# Nanobody mutations against a ribosomal protein L7/L12 domain

The target is a Corynebacterium ribosomal protein L7/L12 C-terminal domain-containing protein.

Target sequence: MKFIYGFATLCFLLTAVTYYMGGRWGWGTAILILGIGTAILTYVEFKKPPRVEFTASVANSIPDDTKVEVARLKRDGDTVSATRCLREAVPGLSLPDAKDAVERFF

Starting nanobody, numbered sequentially: QVQLQESGGGLVQAGGSLRLSCAASGYTYSIDAYGWYRQAPGKEREFVAAIFSDGDTHYADSVKGRFTISRDNAKNTVYLQMNSLKPEDTAVYYCAAYDDYGGLGVYWGQGTQVTVSS

Co-folded model of the target and the binder:
Amino acid sequence: MKFIYGFATLCFLLTAVTYYMGGRWGWGTAILILGIGTAILTYVEFKKPPRVEFTASVANSIPDDTKVEVARLKRDGDTVSATRCLREAVPGLSLPDAKDAVERFF
Amino acid sequence: QVQLQESGGGLVQAGGSLRLSCAASGYTYSIDAYGWYRQAPGKEREFVAAIFSDGDTHYADSVKGRFTISRDNAKNTVYLQMNSLKPEDTAVYYCAAYDDYGGLGVYWGQGTQVTVSS
């Protein structure tokens, strides 16, 4: 994703230049706005915190009361609440990783 | 903020069918799952069904094979198709929506009454 946004920004800026050189100011301006937008997206992607994986170390850091609650919610079939409970205890844990952890370790 | 409105409840005979709808409005693009819960008089609220944004569905054992959860992302609406209804399914059914960002908020509807007579 980061490469795609950066490449798109470059493409939009170059295209905007060619439209301006050709006298097509309206299209050049529109494409420039798209380039600014993709540049902002690129900046946002580079600022995102790293994704946390569910490892044995992370599992051991979770309070026992939280583990019991996640297991209880899974037994009730409430996987949505179980993954939410786990994600609250492990900041940065993605939804797919939390679902996998609930299924495999609880 | 997200607002949830349930509809489709009512009185139905045992063995009948009913479809509940939950329309979501407001700031809905970060919702990653919807759920249905129910609460019978004098009992604790219990989980019924849930659907994640990837289409993954989960059901309580008591409703598996009878209830089907689905969603329409274009309408921001989630449905619960209830078939082969039993008197023990009588409860107030609540829709819940789960927000993915920041505070991991949970939003609840007002509830809709489902009554199954014999």

All structures and changes in binding here are computed, not measured.

## The CDR loops around target V80 and R84

Do A to I at position 33, Y to D at 101, G to K at 105 and V to T at 106 leave the binder better or worse than the starting design, our first reference?

Result: Worse, by prediction, and the candidate cannot be placed reliably. In the reference, binder A33 in CDR1 rests against target V80, while the three CDR3 positions make little or no contact. Isoleucine may crowd V80, but no mutation is isolated.

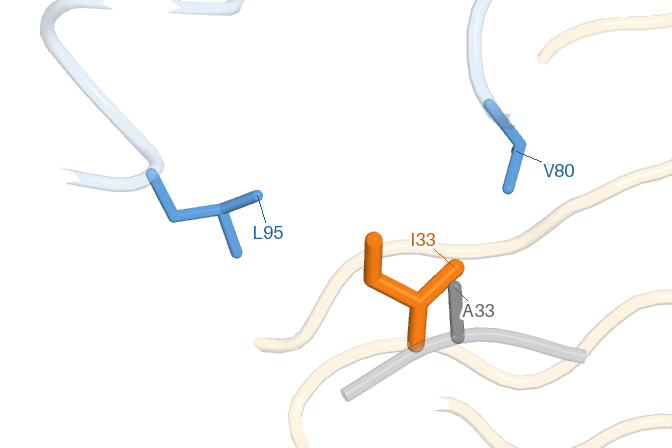
A to I at position 33 near target V80 and L95, with the old side chain gray, the new orange and target residues blue. Only one of the repeated predictions is pictured each time, with dashes for its possible hydrogen bonds; the text counts only contacts that most of the models share.

True or false: H to S at position 58, D to E at 100, G to D at 102 and G to P at 105 would boost affinity.

Result: False; predicted affinity falls, and the binding geometry is uncertain. Serine may be too short to replace the hydrogen bond and packing between H58 in CDR2 and target T79. In CDR3, glutamate keeps the charge that pairs with target R87, but replacing two glycines could restrict the loop.

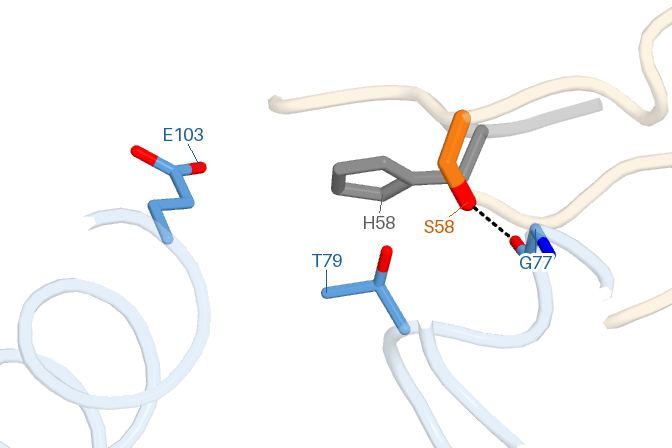
H to S at position 58, with target G77, T79 and E103.

How does a candidate with Y to F at position 98 and L to F at 104 bind, compared with the reference?

Result: It is predicted to bind about as the reference does. F98 still lies against target V80 and R84, suggesting the tyrosine hydroxyl is dispensable. Like leucine, F104 contacts target R84, R87 and E88 and hydrogen bonds to R84 through its backbone. The reference stays.

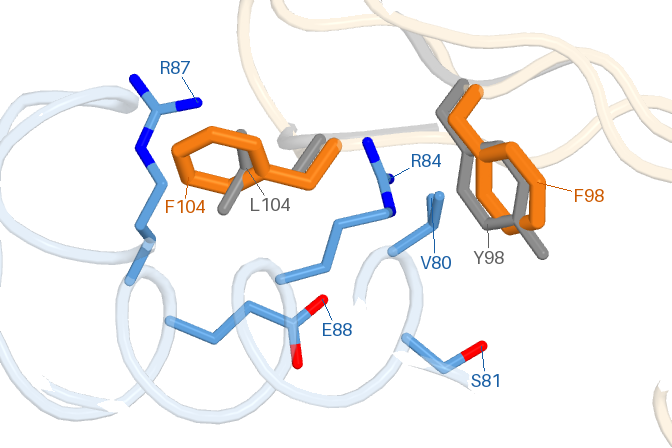
Y to F at position 98 and L to F at 104, with target V80, R84, R87 and E88.

Should I expect D to F at position 32, F to L at 52, H to G at 58 and L to Y at 104 to boost binding?

Result: No, expect a decline, with no dependable model of the complex. The mutations remove the acid that pairs with target R84 and R87, the ring that covers target T79, V80, L95 and K99, and the histidine bonded to T79. They also add a hydroxyl near R87. Any could contribute.

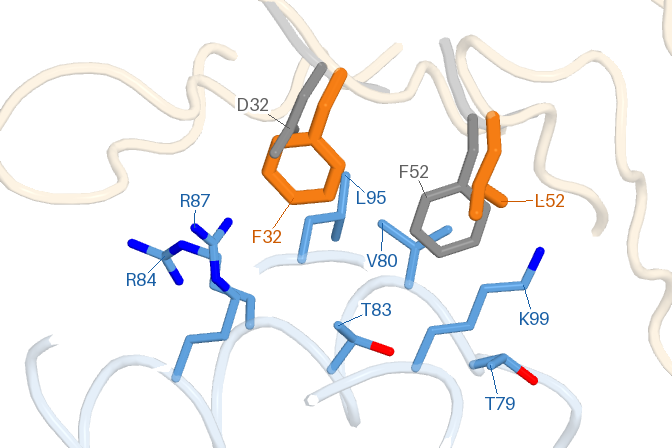
F to L at position 52 and D to F at 32, with target V80, R84, R87, L95 and K99.

Do F to Y at position 52, D to S at 56, Y to A at 98 and L to F at 104 improve recognition of the target?

Result: No, predicted recognition worsens, and the placement is unresolved. Serine cannot keep D56's salt bridge to target K99, and alanine removes the ring over target V80 and R84. These losses, or the hydroxyl at 52, seem likelier causes than F104, which was tolerated earlier.

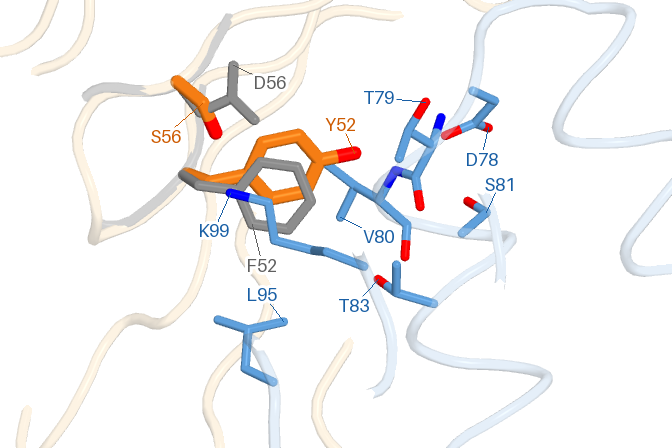
F to Y at position 52 and D to S at 56, overlaid on the reference pose with target T79, V80, L95 and K99.

Tell me whether a candidate with A to S at position 50, S to D at 53, Y to F at 98 and L to F at 104 binds the target better or worse than the reference.

Result: Better, as modelled, and this candidate becomes the reference. The phenylalanines keep the earlier contacts and were neutral as a pair, which points to the CDR2 mutations. Yet S50 touches target V80 as alanine did, and D53 has no steady partner, so contacts do not explain the gain.

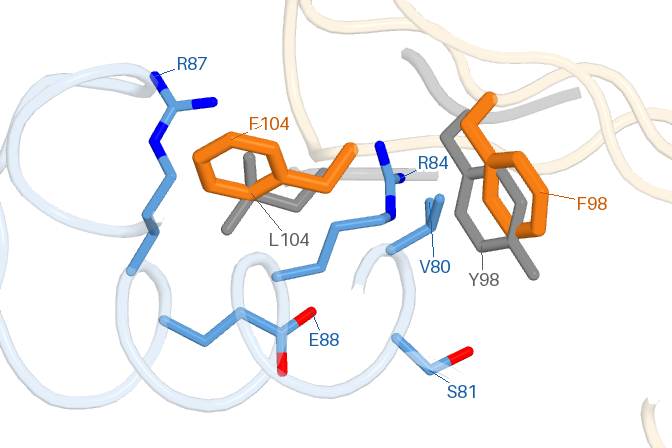
Y to F at position 98 and L to F at 104, with target V80, R84, R87 and E88.

## The arginine face and its margins

True or false: Y to M at position 59 and G to A at 105 would raise affinity.

Result: False; predicted affinity stays about level, and neither is kept. Position 59 in CDR2 only grazes target G77 either way, and alanine retains glycine's backbone hydrogen bond to target R84. Binder D100 gains a salt bridge to R84 while D32 loses one to target R87, perhaps an even trade.

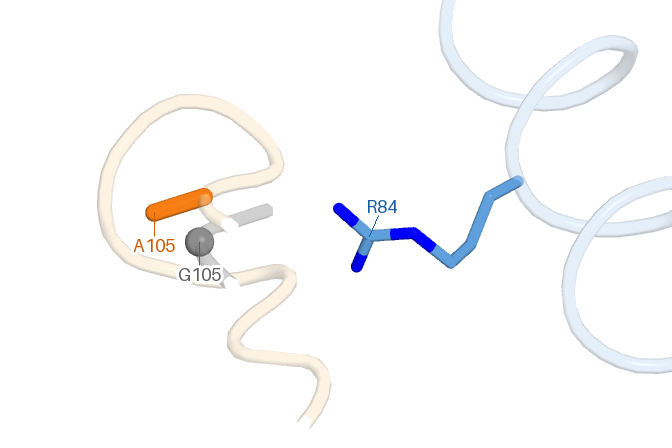
G to A at position 105, beside target R84.

Describe how a candidate with D to E at position 32 and F to R at 98 binds.

Result: It is predicted to bind far more weakly than the reference, with no trustworthy pose. Arginine brings positive charge where F98 met target V80 and R84, plausibly repelling the latter. Glutamate preserves D32's charge, but its extra length may fit poorly between target R87 and L95.

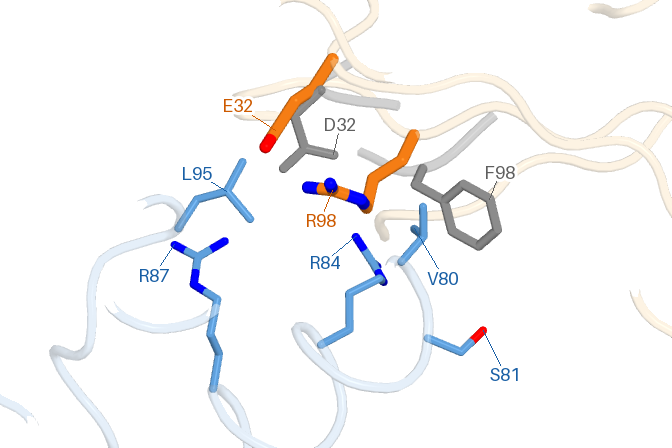
F to R at position 98 and D to E at 32, overlaid on the reference pose with target V80, R84, R87 and L95.

Should I expect a boost from F to H at position 98 and V to E at 106?

Result: No, expect a decline. The smaller, more polar H98 keeps target V80 but loses R84, and E106 only brushes R84, as valine did. Binder D99 and F104 also lose contacts with R84, D32 loses its bridge to target R87, and D56 nears the like-charged target E103. A looser hold on R84 may be responsible.

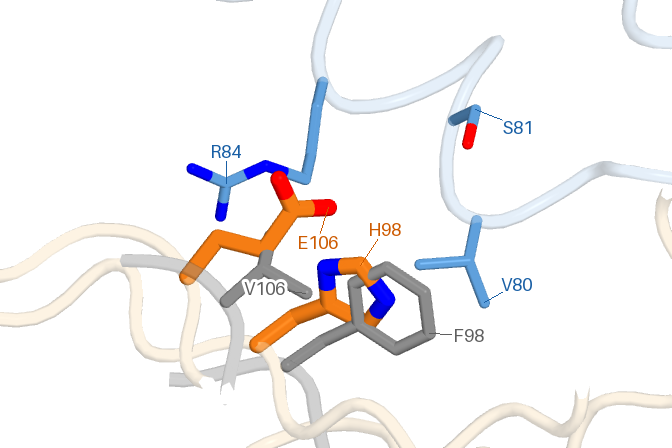
F to H at position 98 and V to E at 106, with target V80, S81 and R84.

Do F to H at position 98 and F to Y at 104 confer improved recognition?

Result: No, modelled recognition worsens. H98 again misses target R84. Y104 keeps target R87 and E88 and hydrogen bonds to the backbone of target G92, but leaves R84. Binder D99 and G105 lose their backbone bonds to R84, and V106's new contact there apparently does not compensate.

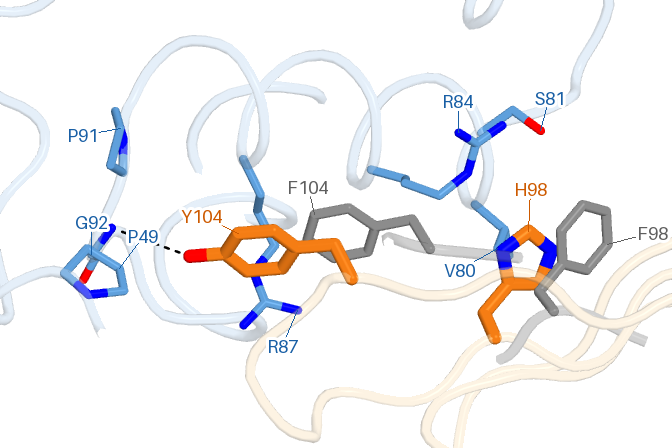
F to Y at position 104 and F to H at 98, with target V80, R84, R87 and G92.

## From target K99 across to R87

Is binding stronger or weaker with D to N at position 54, D to Y at 56, F to I at 98 and F to I at 104?

Result: Far weaker in the prediction, which settles on no reliable arrangement. Both CDR2 acids that pair with target K99 become neutral, and both CDR3 rings against target R84 become branched aliphatic side chains. Either loss could matter.

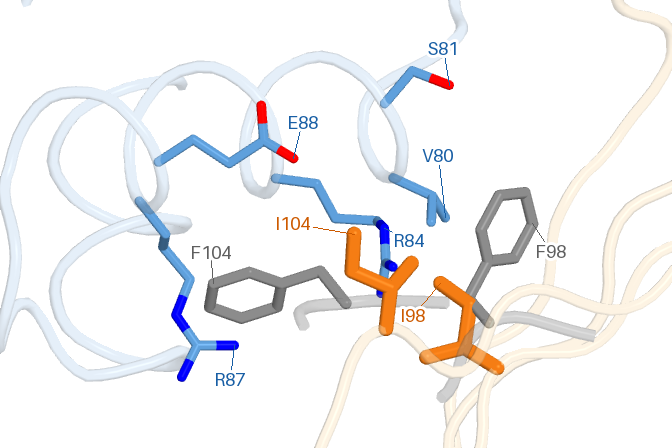
F to I at positions 98 and 104, overlaid on the reference pose with target V80, R84, R87 and E88.

True or false: D to Y at position 32 and D to E at 100 would boost affinity.

Result: True, predicted affinity rises, and both mutations join the reference. Y32 gives up the salt bridge to target R87 but stays against target L95, while E100 maintains its own bridge to R87. Binder V106 gains contact with target R84 as D99 and G105 lose their backbone bonds to it. A ring may suit the hydrophobic L95, though neither mutation is tested alone.

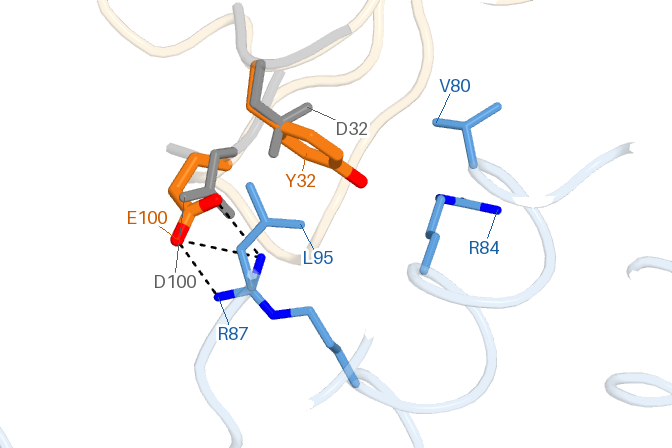
D to Y at position 32 and D to E at 100, with target V80, R84, R87 and L95.

How does a candidate with F to L at position 52 and D to T at 54 compare with the reference?

Result: It is predicted to bind much more weakly. L52 keeps target V80 and K99 but loses T79, and uncharged T54 forfeits the salt bridge to K99. Binder Y32 now touches V80, but S50 leaves it and F104 loses packing against target R84. Both ring size and charge may matter in CDR2.

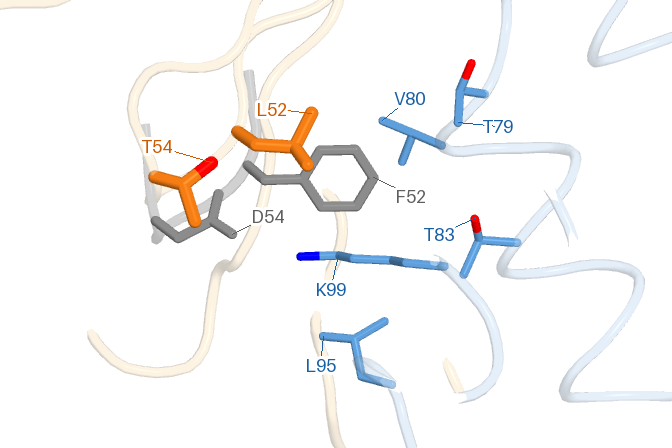
F to L at position 52 and D to T at 54, with target T79, V80 and K99.

Should I expect I to T at position 31 and G to N at 105 to strengthen binding?

Result: Yes, a boost is predicted, making this the new reference. Neither position steadily touches the target before or after, although binder F52 regains contact with target L95. Any benefit is probably indirect, perhaps through the shapes of CDR1 and CDR3.

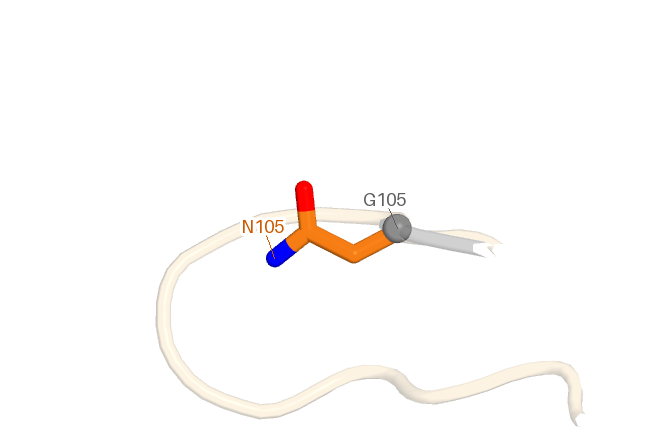
G to N at position 105, with no target residue close enough to draw.

## The aromatic contacts with target V80 and L95

Do Y to F at position 32 and F to W at 98 improve recognition?

Result: No, predicted recognition worsens sharply, and the binder's position is unclear. Tryptophan may be too bulky for F98's place against target V80 and R84. Position 32, beside target L95, loses only a hydroxyl, but that cannot be ruled out as a cause.

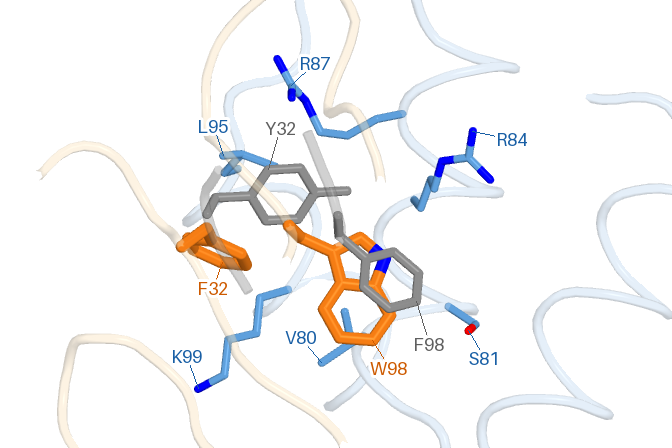
F to W at position 98 and Y to F at 32, with target V80, R84 and L95.

Tell me whether F to Y at position 52, D to N at 53, D to E at 56 and F to A at 98 tighten or loosen the binder's hold on the target.

Result: They loosen it, by prediction. Y52 adds hydrogen bonds to target T79 and the V80 backbone, E56 keeps the bridge to target K99, and N53 loses only a glancing contact with target L95. However, A98 scarcely reaches V80 and misses target R84, binder S50 leaves V80, and F104 loses its backbone bond to R84. The new hydrogen bonds apparently cannot offset these losses.

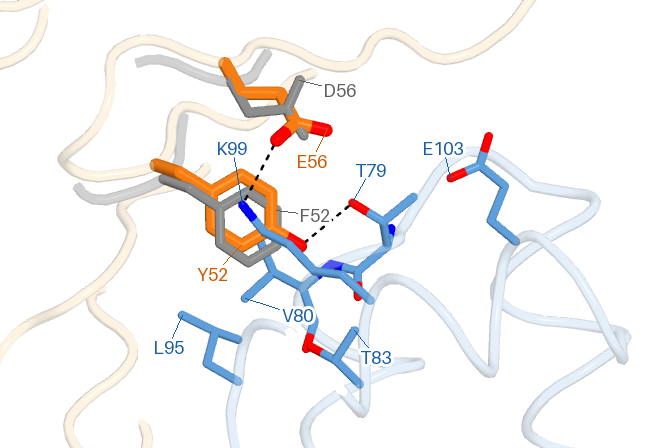
F to Y at position 52 and D to E at 56, with target T79, V80 and K99.

True or false: F to K at positions 52 and 104 would boost affinity.

Result: False; predicted affinity drops steeply, with no convincing pose. One lysine replaces the ring beside target V80, L95 and K99, the other the ring against target R84 and R87. Lost packing and repulsion between positive charges are both plausible.

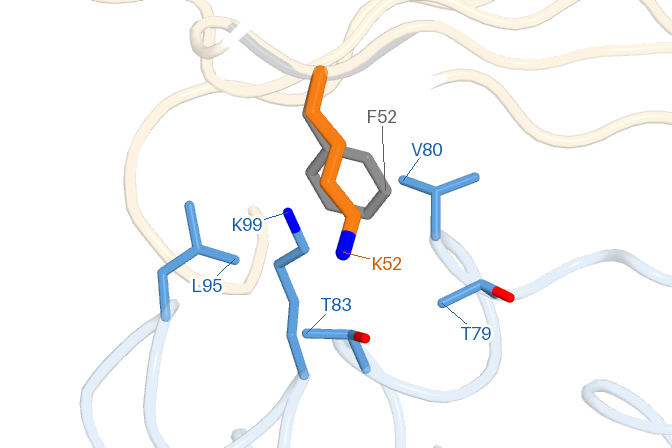
F to K at position 52, overlaid on the reference pose with target T79, V80, L95 and K99.

## What this target wants from a binder

The best design is the reference that gained T31 and N105, and it also carries Y32, S50, D53, F98, E100 and F104. It is predicted to bind far better than the start, with moderate confidence in its interface.

Final sequence: QVQLQESGGGLVQAGGSLRLSCAASGYTYSTYAYGWYRQAPGKEREFVASIFDDGDTHYADSVKGRFTISRDNAKNTVYLQMNSLKPEDTAVYYCAAFDEYGGFNVYWGQGTQVTVSS

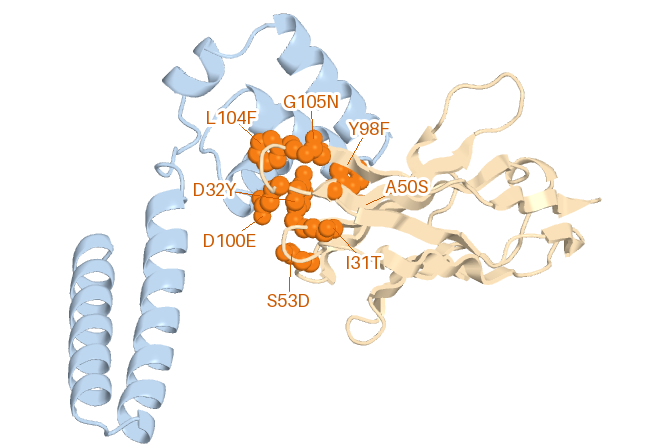
The final complex, with the target pale blue, the binder pale orange and side chains that differ from the start as orange spheres.

The predictions favor nonpolar packing with acids alongside. Binder F52 covers target T79, V80, L95 and K99, and binder F98 spans V80 and R84, where tyrosine also appears acceptable. Binder F104, or leucine, lies along target R84, R87 and E88. On the binder, Y32 meets target L95, V106 meets target R84, and the small A33 and S50 fit against target V80.

Among polar contacts, the predictions favor binder acids at 54 and 56 for target K99 and at 100 for target R87, with H58 bonded to target T79. Framework Y37, which hydrogen bonds to target D78 and S81, and F47, against target G77 and D78, were never varied.

The predictions disfavor positive side chains at 52, 98 or 104, replacing F52, removing the acids facing K99, and making 98 much smaller, larger or more polar. Because every candidate combines mutations, these preferences remain inferences.